# Editing a nanobody against 4-carboxymuconolactone decarboxylase

Target, the decarboxylase from Propionibacteriaceae: MTNRINIHKTNKLGIAAVLGMEAYNRRGMDAGLKELVVLRASLLNDCRYCIAMHRRDATKRGETAERLDAVADWPQHRELFTPAEQVALEFTDAVTRIHGEESVPDELYDRVQAAFGEAGTGHLLLTIATINVWNRLAISTRMDPATLEP

Starting nanobody (VHH): DVQLVESGGGLVQPGGSLRLSCAASGRTSSIFAMGWFRQAPGKEREFVVAIIINGTTLDAVSLEGRFTISRDNAKNTVYLQINSLRPEDTAVYYCASADYVLPGGYYDPGDYEYWGQGTLVTVSS

The two are predicted to dock like this:
């Protein structure tokens, strides 16, 4: 079995570019909403490292274990999330599972824009895209959750 | 190993400005990120701002852009410019560096390997 690269060491400038996108996204996103979105995308992609990291970070920011546990099957726990959070989670599902031009129906897109406005929709979309980049990098290089700092 | 030495702390008046310096020495070619943290009495260390090797800056949204980081590569030094100082900015300010970090990092003290001794900033009331 061949060990996989540590992309943070081999491609530092590329990682720095992705961090720049994340910094942009943090400036335009409510921190609590961002935590739910990035956790949901990571759950959908089954990125073990990303799940562990985002649960840790959300907990440090005061998010409850109850709400974090509910993200995995959020449609069964709608009462734990605000209407705006529910729309963002639905959008996260659609964008993360993107396959073909009908992956984000007009009806969903219109609800997202109604909830977040033009700029907010863009920030949300970029946040979802960026976490999907991190998920792909972590999964493809088999990053180990045991290396995560507490 | 990397050694970090902060300087420039002191007593300032509300509304004033201050520039802190952090000089890095030792194995500086391995540094991926340098950042500033602060710790007020009785509080945890709080992220202020960081700069990545490509010049990208990370900042704490709650600090509303009053804190700016810059770097002088020739001197292996980063600077923290603090503007519109308020009494709540009173804290010990720490410089930190990281050679390597995992995705989503550099906003947390645990992401940094080397730390300076700190420099005190006091904003008079």
């Amino acid at each position: 079995m061949t060990n996989r690269i540590n992309i943070h060491k081999t491609n530092k400038l590329g990682i720095a570019a992705v961090l720049g996108m994340e910094a942009y996204n943090r400036r335009g996103m409510d921190a609590g909403l961002k935590e739910l979105v990035v956790l949901r995308a990571s759950l959908l992609n089954d990125c073990r490292y990303c799940i562990a990291m985002h649960r840790r970070d959300a907990t440090k920011r005061g998010e409850t274990a109850e709400r974090l546990d509910a993200v995995a099957d959020w449609p069964q726990h709608r009462e734990l999330f605000t209407p705006a959070e529910q729309v963002a989670l639905e959008f996260t599902d659609a964008v993360t599972r993107i396959h073909g031009e009908e992956s984000v129906p007009d009806e969903l897109y219109d609800r997202v824009q109604a909830a977040f406005g033009e700029a907010g929709t863009g920030h949300l979309l970029l946040t979802i895209a960026t976490i999907n980049v991190w998920n792909r990098l972590a999964i493809s290089t088999r990053m180990d959750p045991a290396t995560l700092e507490p | 190993d990397v050694q970090l030495v902060e300087s420039g702390g002191g007593l300032v008046q509300p509304g004033g400005s201050l520039r802190l310096s952090c000089a890095a020495s030792g194995r500086t070619s391995s540094i991926f990120a340098m950042g500033w943290f602060r710790q007020a009495p009785g509080k945890e260390r709080e992220f202020v701002v960081a700069i990545i090797i490509n010049g990208t800056t990370l900042d704490a949204v709650s600090l509303e852009g009053r804190f700016t980081i810059s770097r002088d590569n020739a001197k292996n030094t980063v600077y923290l410019q603090i503007n519109s100082l308020r009494p709540e900015d009173t804290a010990v300010y720490y410089c930190a560096s990281a050679d390597y970090v995992l995705p989503g990092g550099y906003y947390d003290p645990g992401d940094y390997e080397y730390w300076g001794q700190g420099t005190l900033v006091t904003v008079s009331s």

The site was largely helical. The nanobody's CDR1 and CDR2 lay along the target stretch from Lys12 to Arg27, while CDR3 reached target residues including His8, Lys60 and Met143. Numbering runs sequentially along each chain, rather than following an antibody scheme. All structures and binding effects here were computed, not measured.

## Contacts across the three loops

The first design was Ile52Leu/Asp108Arg. Ile52 had rested on target Ala16, and Asp108 had formed a salt bridge with target Lys60 while sitting near the like-charged Asp57. Predicted binding was essentially unchanged, so neither edit was kept. Leu52 also reached target Leu19, while Arg108 packed against target Arg56. One charge repulsion replaced another, and gains and losses may have cancelled.

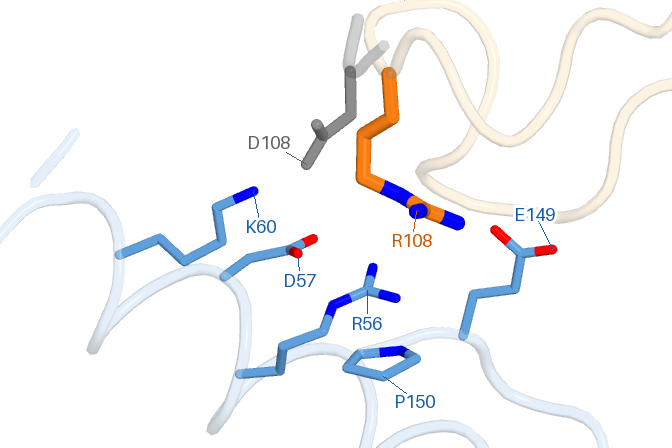
Asp108Arg near target Arg56, Asp57 and Lys60, with the old side chain gray, the new one orange and target residues blue. Dashes in these pictures mark polar contacts in a single prediction; the discussion ignores those that don't recur across predictions.

Tyr100Trp enlarged a ring that lay against target Lys9. This reduced predicted binding. Trp100 found no additional partner, and the binder's Asp108 lost its salt bridge, so the bulkier ring may have disturbed the loop.

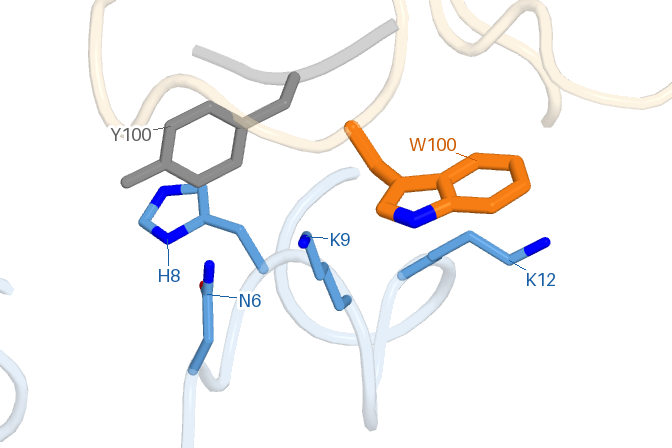
Tyr100Trp beside target His8, Lys9 and Lys12.

Asp108Tyr removed the acid between target Asp57 and Lys60. Predicted binding was reduced. Tyr108 made no steady contact, and new packing of binder Val101 on target His8 and Ile15 apparently did not make up for the salt bridge.

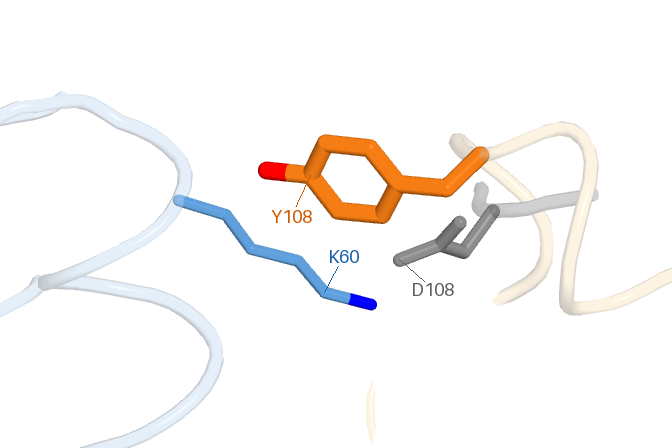
Asp108Tyr with target Lys60.

Phe32Leu/Pro103Phe changed two packing residues: Phe32 had covered target Lys12, Ala16 and Leu19, and Pro103 had touched His8 and Met143. Predicted binding was greatly reduced. The nanobody could not be placed with confidence, leaving no reliable contacts to show which edit was responsible.

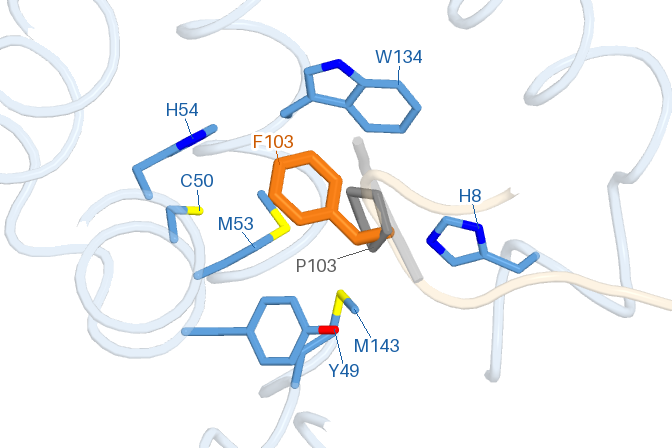
Pro103Phe among target His8, Tyr49, Met53 and Trp134.

In CDR2, Ile53Phe/Asn54Thr replaced residues resting on target Lys12 and Leu13, and on Ala16, respectively. The pair reduced predicted binding. Both new side chains kept the same partners, so the contacts did not explain the loss.

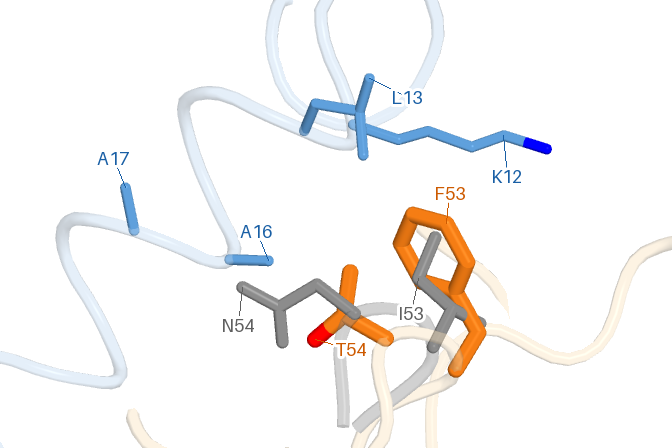
Ile53Phe/Asn54Thr along target Lys12, Leu13 and Ala16.

Asp59Leu put a hydrocarbon where an acid had paired with target Arg27. The result was reduced predicted binding. Leu59 found no stable partner, and binder Val61 left Arg27. Although binder Glu64 took over the salt bridge, leucine probably suited this charged edge poorly.

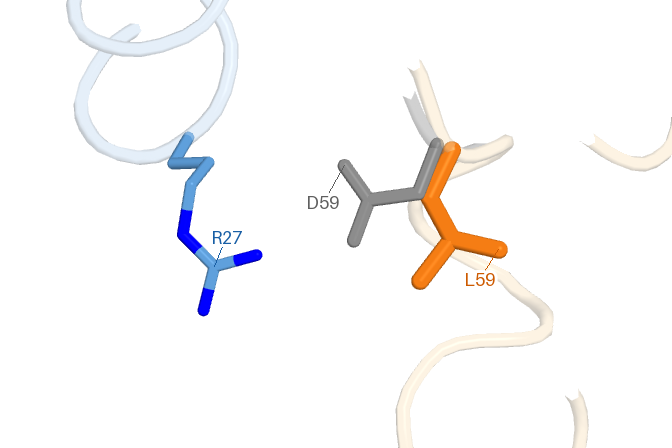
Asp59Leu next to target Arg27.

## CDR3 and its surroundings

Pro103Arg/Asp108Tyr, still on the starting sequence, replaced the proline on target His8 and Met143 and the acid paired with Lys60. Predicted binding improved, making this the best design so far. Tyr108 now packed against target Arg56 and hydrogen-bonded to it, while Arg103 only grazed Tyr49 and Met53. In CDR2, Asn54 gained a hydrogen bond to the target's Ala16 backbone. Since Tyr108 alone had been unfavorable, the edit at 103 may have shifted the pose enough to give it a partner.

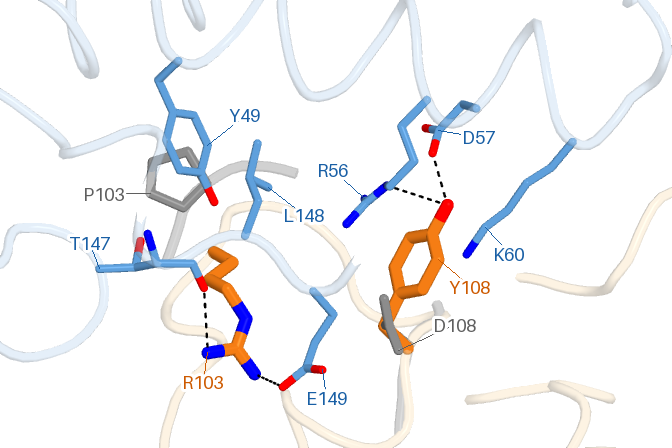
Pro103Arg/Asp108Tyr near target Tyr49, Arg56, Asp57 and Lys60, with the old binder overlaid on the new pose.

On that background came Val101Ile/Tyr107Gly. Val101 had brushed target His8, and Tyr107 had hydrogen-bonded to target Asp57. Predicted binding improved again, and both edits were carried forward. Ile101 still only brushed His8 and Gly107 had no steady contact, but binder Tyr106 gained a hydrogen bond to target Glu22. Glycine may have let the loop settle differently, though neither edit was tested alone.

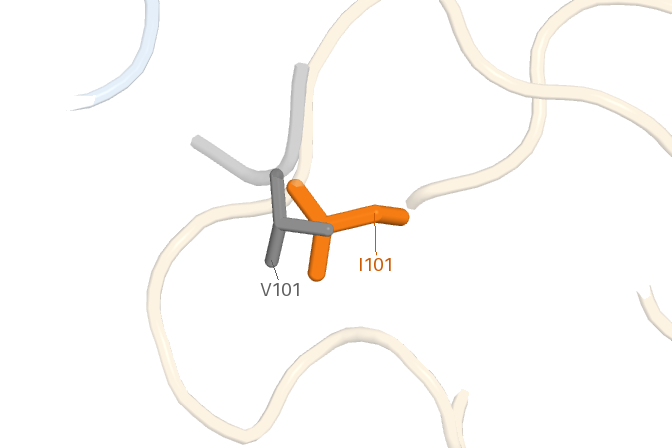
Val101Ile, with no target residue close enough to be drawn.

Ile52Leu/Asp99Arg changed a residue now packed on target Ala16 and Leu19, and another whose backbone bonded to Lys12. Against the best design so far, predicted binding was reduced. Those contacts survived, but binder Tyr106 lost both Leu19 and Glu22 of the target. A positive charge near Lys12 could have been unwelcome, although the leucine could not be cleared.

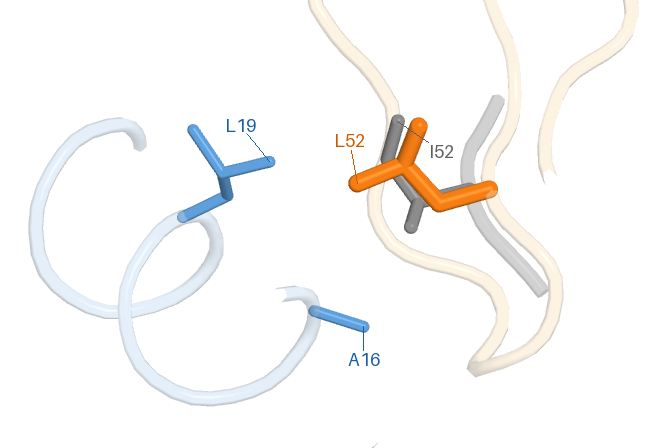
Ile52Leu against target Ala16 and Leu19.

Asp99Gly/Tyr106Ser shortened both the residue bonded to target Lys12 and the tyrosine touching Leu19 and Glu22. This pair also reduced predicted binding. Gly99 kept the backbone bond, but Ser106 merely skimmed target Arg26, and binder Ile53, Asp59 and Tyr108 each lost a contact. Removing the ring or loosening the backbone may have unsettled the wider interface.

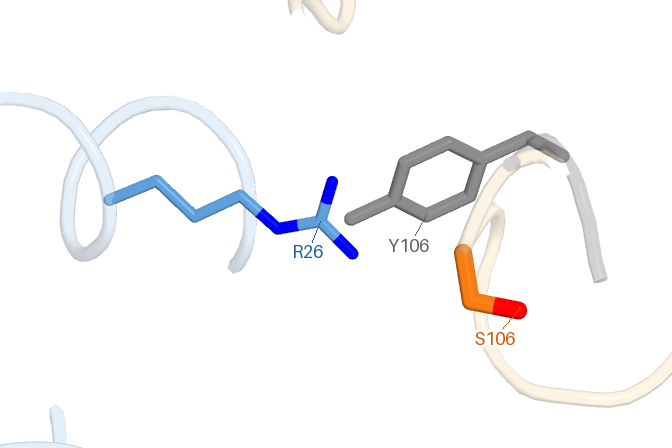
Tyr106Ser near target Arg26, with the old binder overlaid on the new pose.

## The Met53–Trp134 pocket and the CDR2 edge

Arg103Phe came next. In the best design so far, Arg103 lay against target Met53 and Trp134, hydrogen-bonded to His54, and bonded to His8 through its backbone. Predicted binding improved, and Phe103 was kept. It packed against target Tyr49, Met53, Ile131 and Trp134, with backbone bonds to His8 and Tyr49, although binder Tyr106 lost its Glu22 bond. This largely hydrophobic pocket probably preferred a ring to a charge. The earlier loss with Phe32Leu/Pro103Phe may therefore have come from Leu32 or from the different CDR3 background.

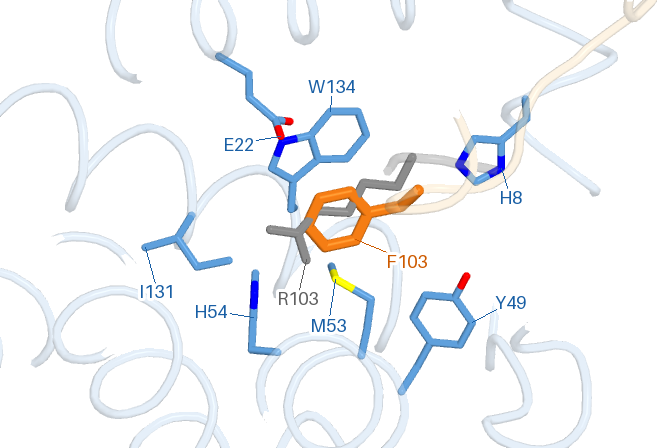
Arg103Phe among target Tyr49, Met53, Ile131 and Trp134.

Phe103Pro put the original residue back in place of that pocket-filling ring. Predicted binding was reduced. Proline touched target His8, Tyr49, Met53, Trp134 and Met143, but missed Ile131 and lost both backbone bonds. Its shorter reach and lack of a backbone NH were plausible causes.

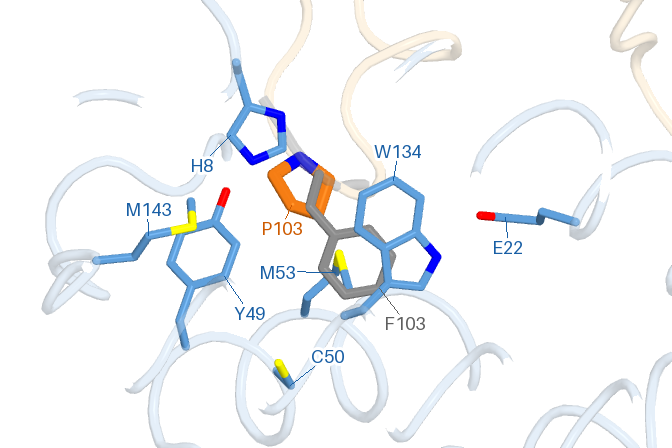
Phe103Pro with target His8, Tyr49, Met53, Trp134 and Met143.

Leu58Lys/Asp111Thr replaced a leucine on target Ala23 and an acid close to the like-charged Glu149. Together they reduced predicted binding. Lys58 formed a salt bridge with target Glu22, and Thr111 hardly met Glu149. The charges looked better matched, but an exposed salt bridge may have been worth less than the lost packing.

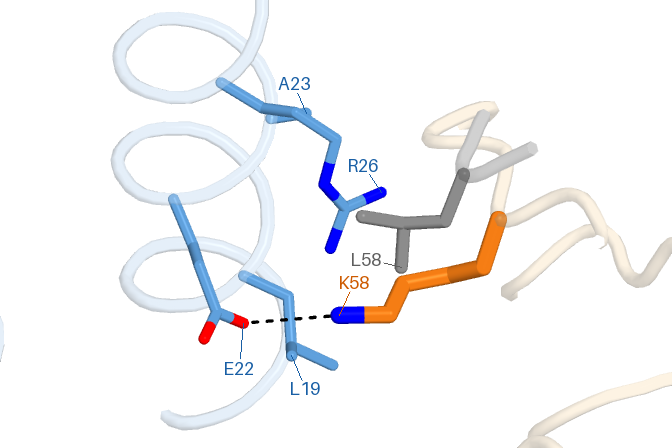
Leu58Lys near target Glu22, Ala23 and Arg26.

Phe103Tyr added a hydroxyl to the ring lying against target Tyr49, Met53, Ile131 and Trp134. Predicted binding stayed about level, and Phe103 remained. Tyrosine kept those contacts, added target Cys50 and His54, and hydrogen-bonded to the latter. That bond perhaps only repaid the cost of stripping water from the hydroxyl.

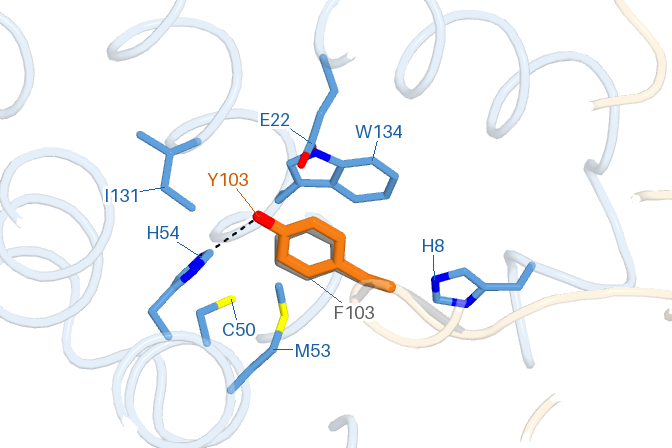
Phe103Tyr with target Cys50, Met53, His54 and Trp134.

Thr57Asp/Leu58Phe changed two binder residues at target Ala23, which Thr57 had grazed and Leu58 had packed against. A large reduction in predicted binding followed. The binder's Asp57 had no steady contact, and Phe58 lay on target Ala16 and Gly20 instead. The larger ring may have displaced CDR2, though the new charge could also have contributed.

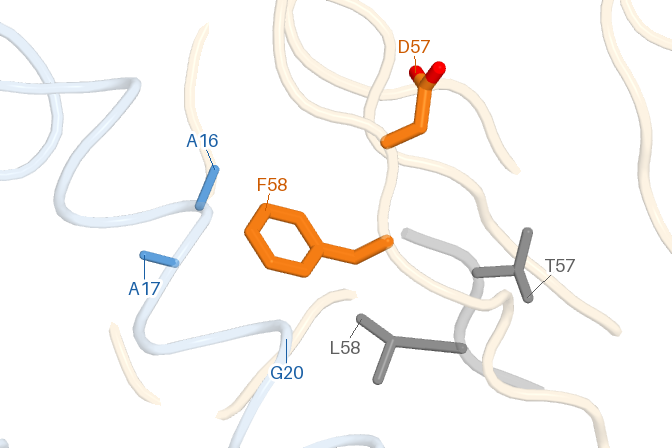
Thr57Asp/Leu58Phe near target Ala16, Ala17 and Gly20, with the old binder overlaid on the new pose.

## What this target wants from a binder

The best design overall carried Val101Ile/Pro103Phe/Tyr107Gly/Asp108Tyr. Its predicted binding was greatly improved over the start, with a confidently modelled interface.

Final sequence: DVQLVESGGGLVQPGGSLRLSCAASGRTSSIFAMGWFRQAPGKEREFVVAIIINGTTLDAVSLEGRFTISRDNAKNTVYLQINSLRPEDTAVYYCASADYILFGGYGYPGDYEYWGQGTLVTVSS

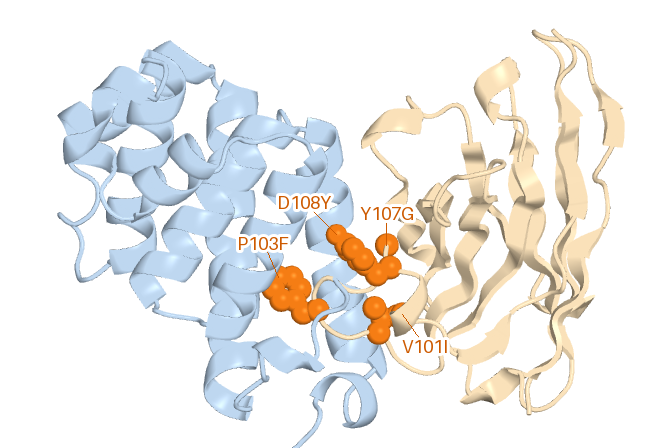
The final complex, with the target pale blue, the binder pale orange and side chains that differ from the start as orange spheres.

The predictions favored an aromatic residue, Phe or Tyr, at binder position 103, filling the target pocket of Tyr49, Met53, Ile131 and Trp134 while making backbone hydrogen bonds. They favored Tyr108 against target Arg56, Asp57 and Lys60, but only in an edited CDR3, and Ile101 with Gly107 as a pair.

Along the target helix from Lys12 to Arg26, they favored keeping the binder's hydrophobic Phe32, Ile52, Ile53 and Leu58 and its polar Asn54 and Tyr106, although these were only edited in pairs. Single edits argued against Trp100, Leu59 and a return to Pro103. Bulkier rings in CDR2 and replacements of Asp99 appeared only in designs with reduced predicted binding, and a new salt bridge or hydrogen bond did not guarantee a predicted gain.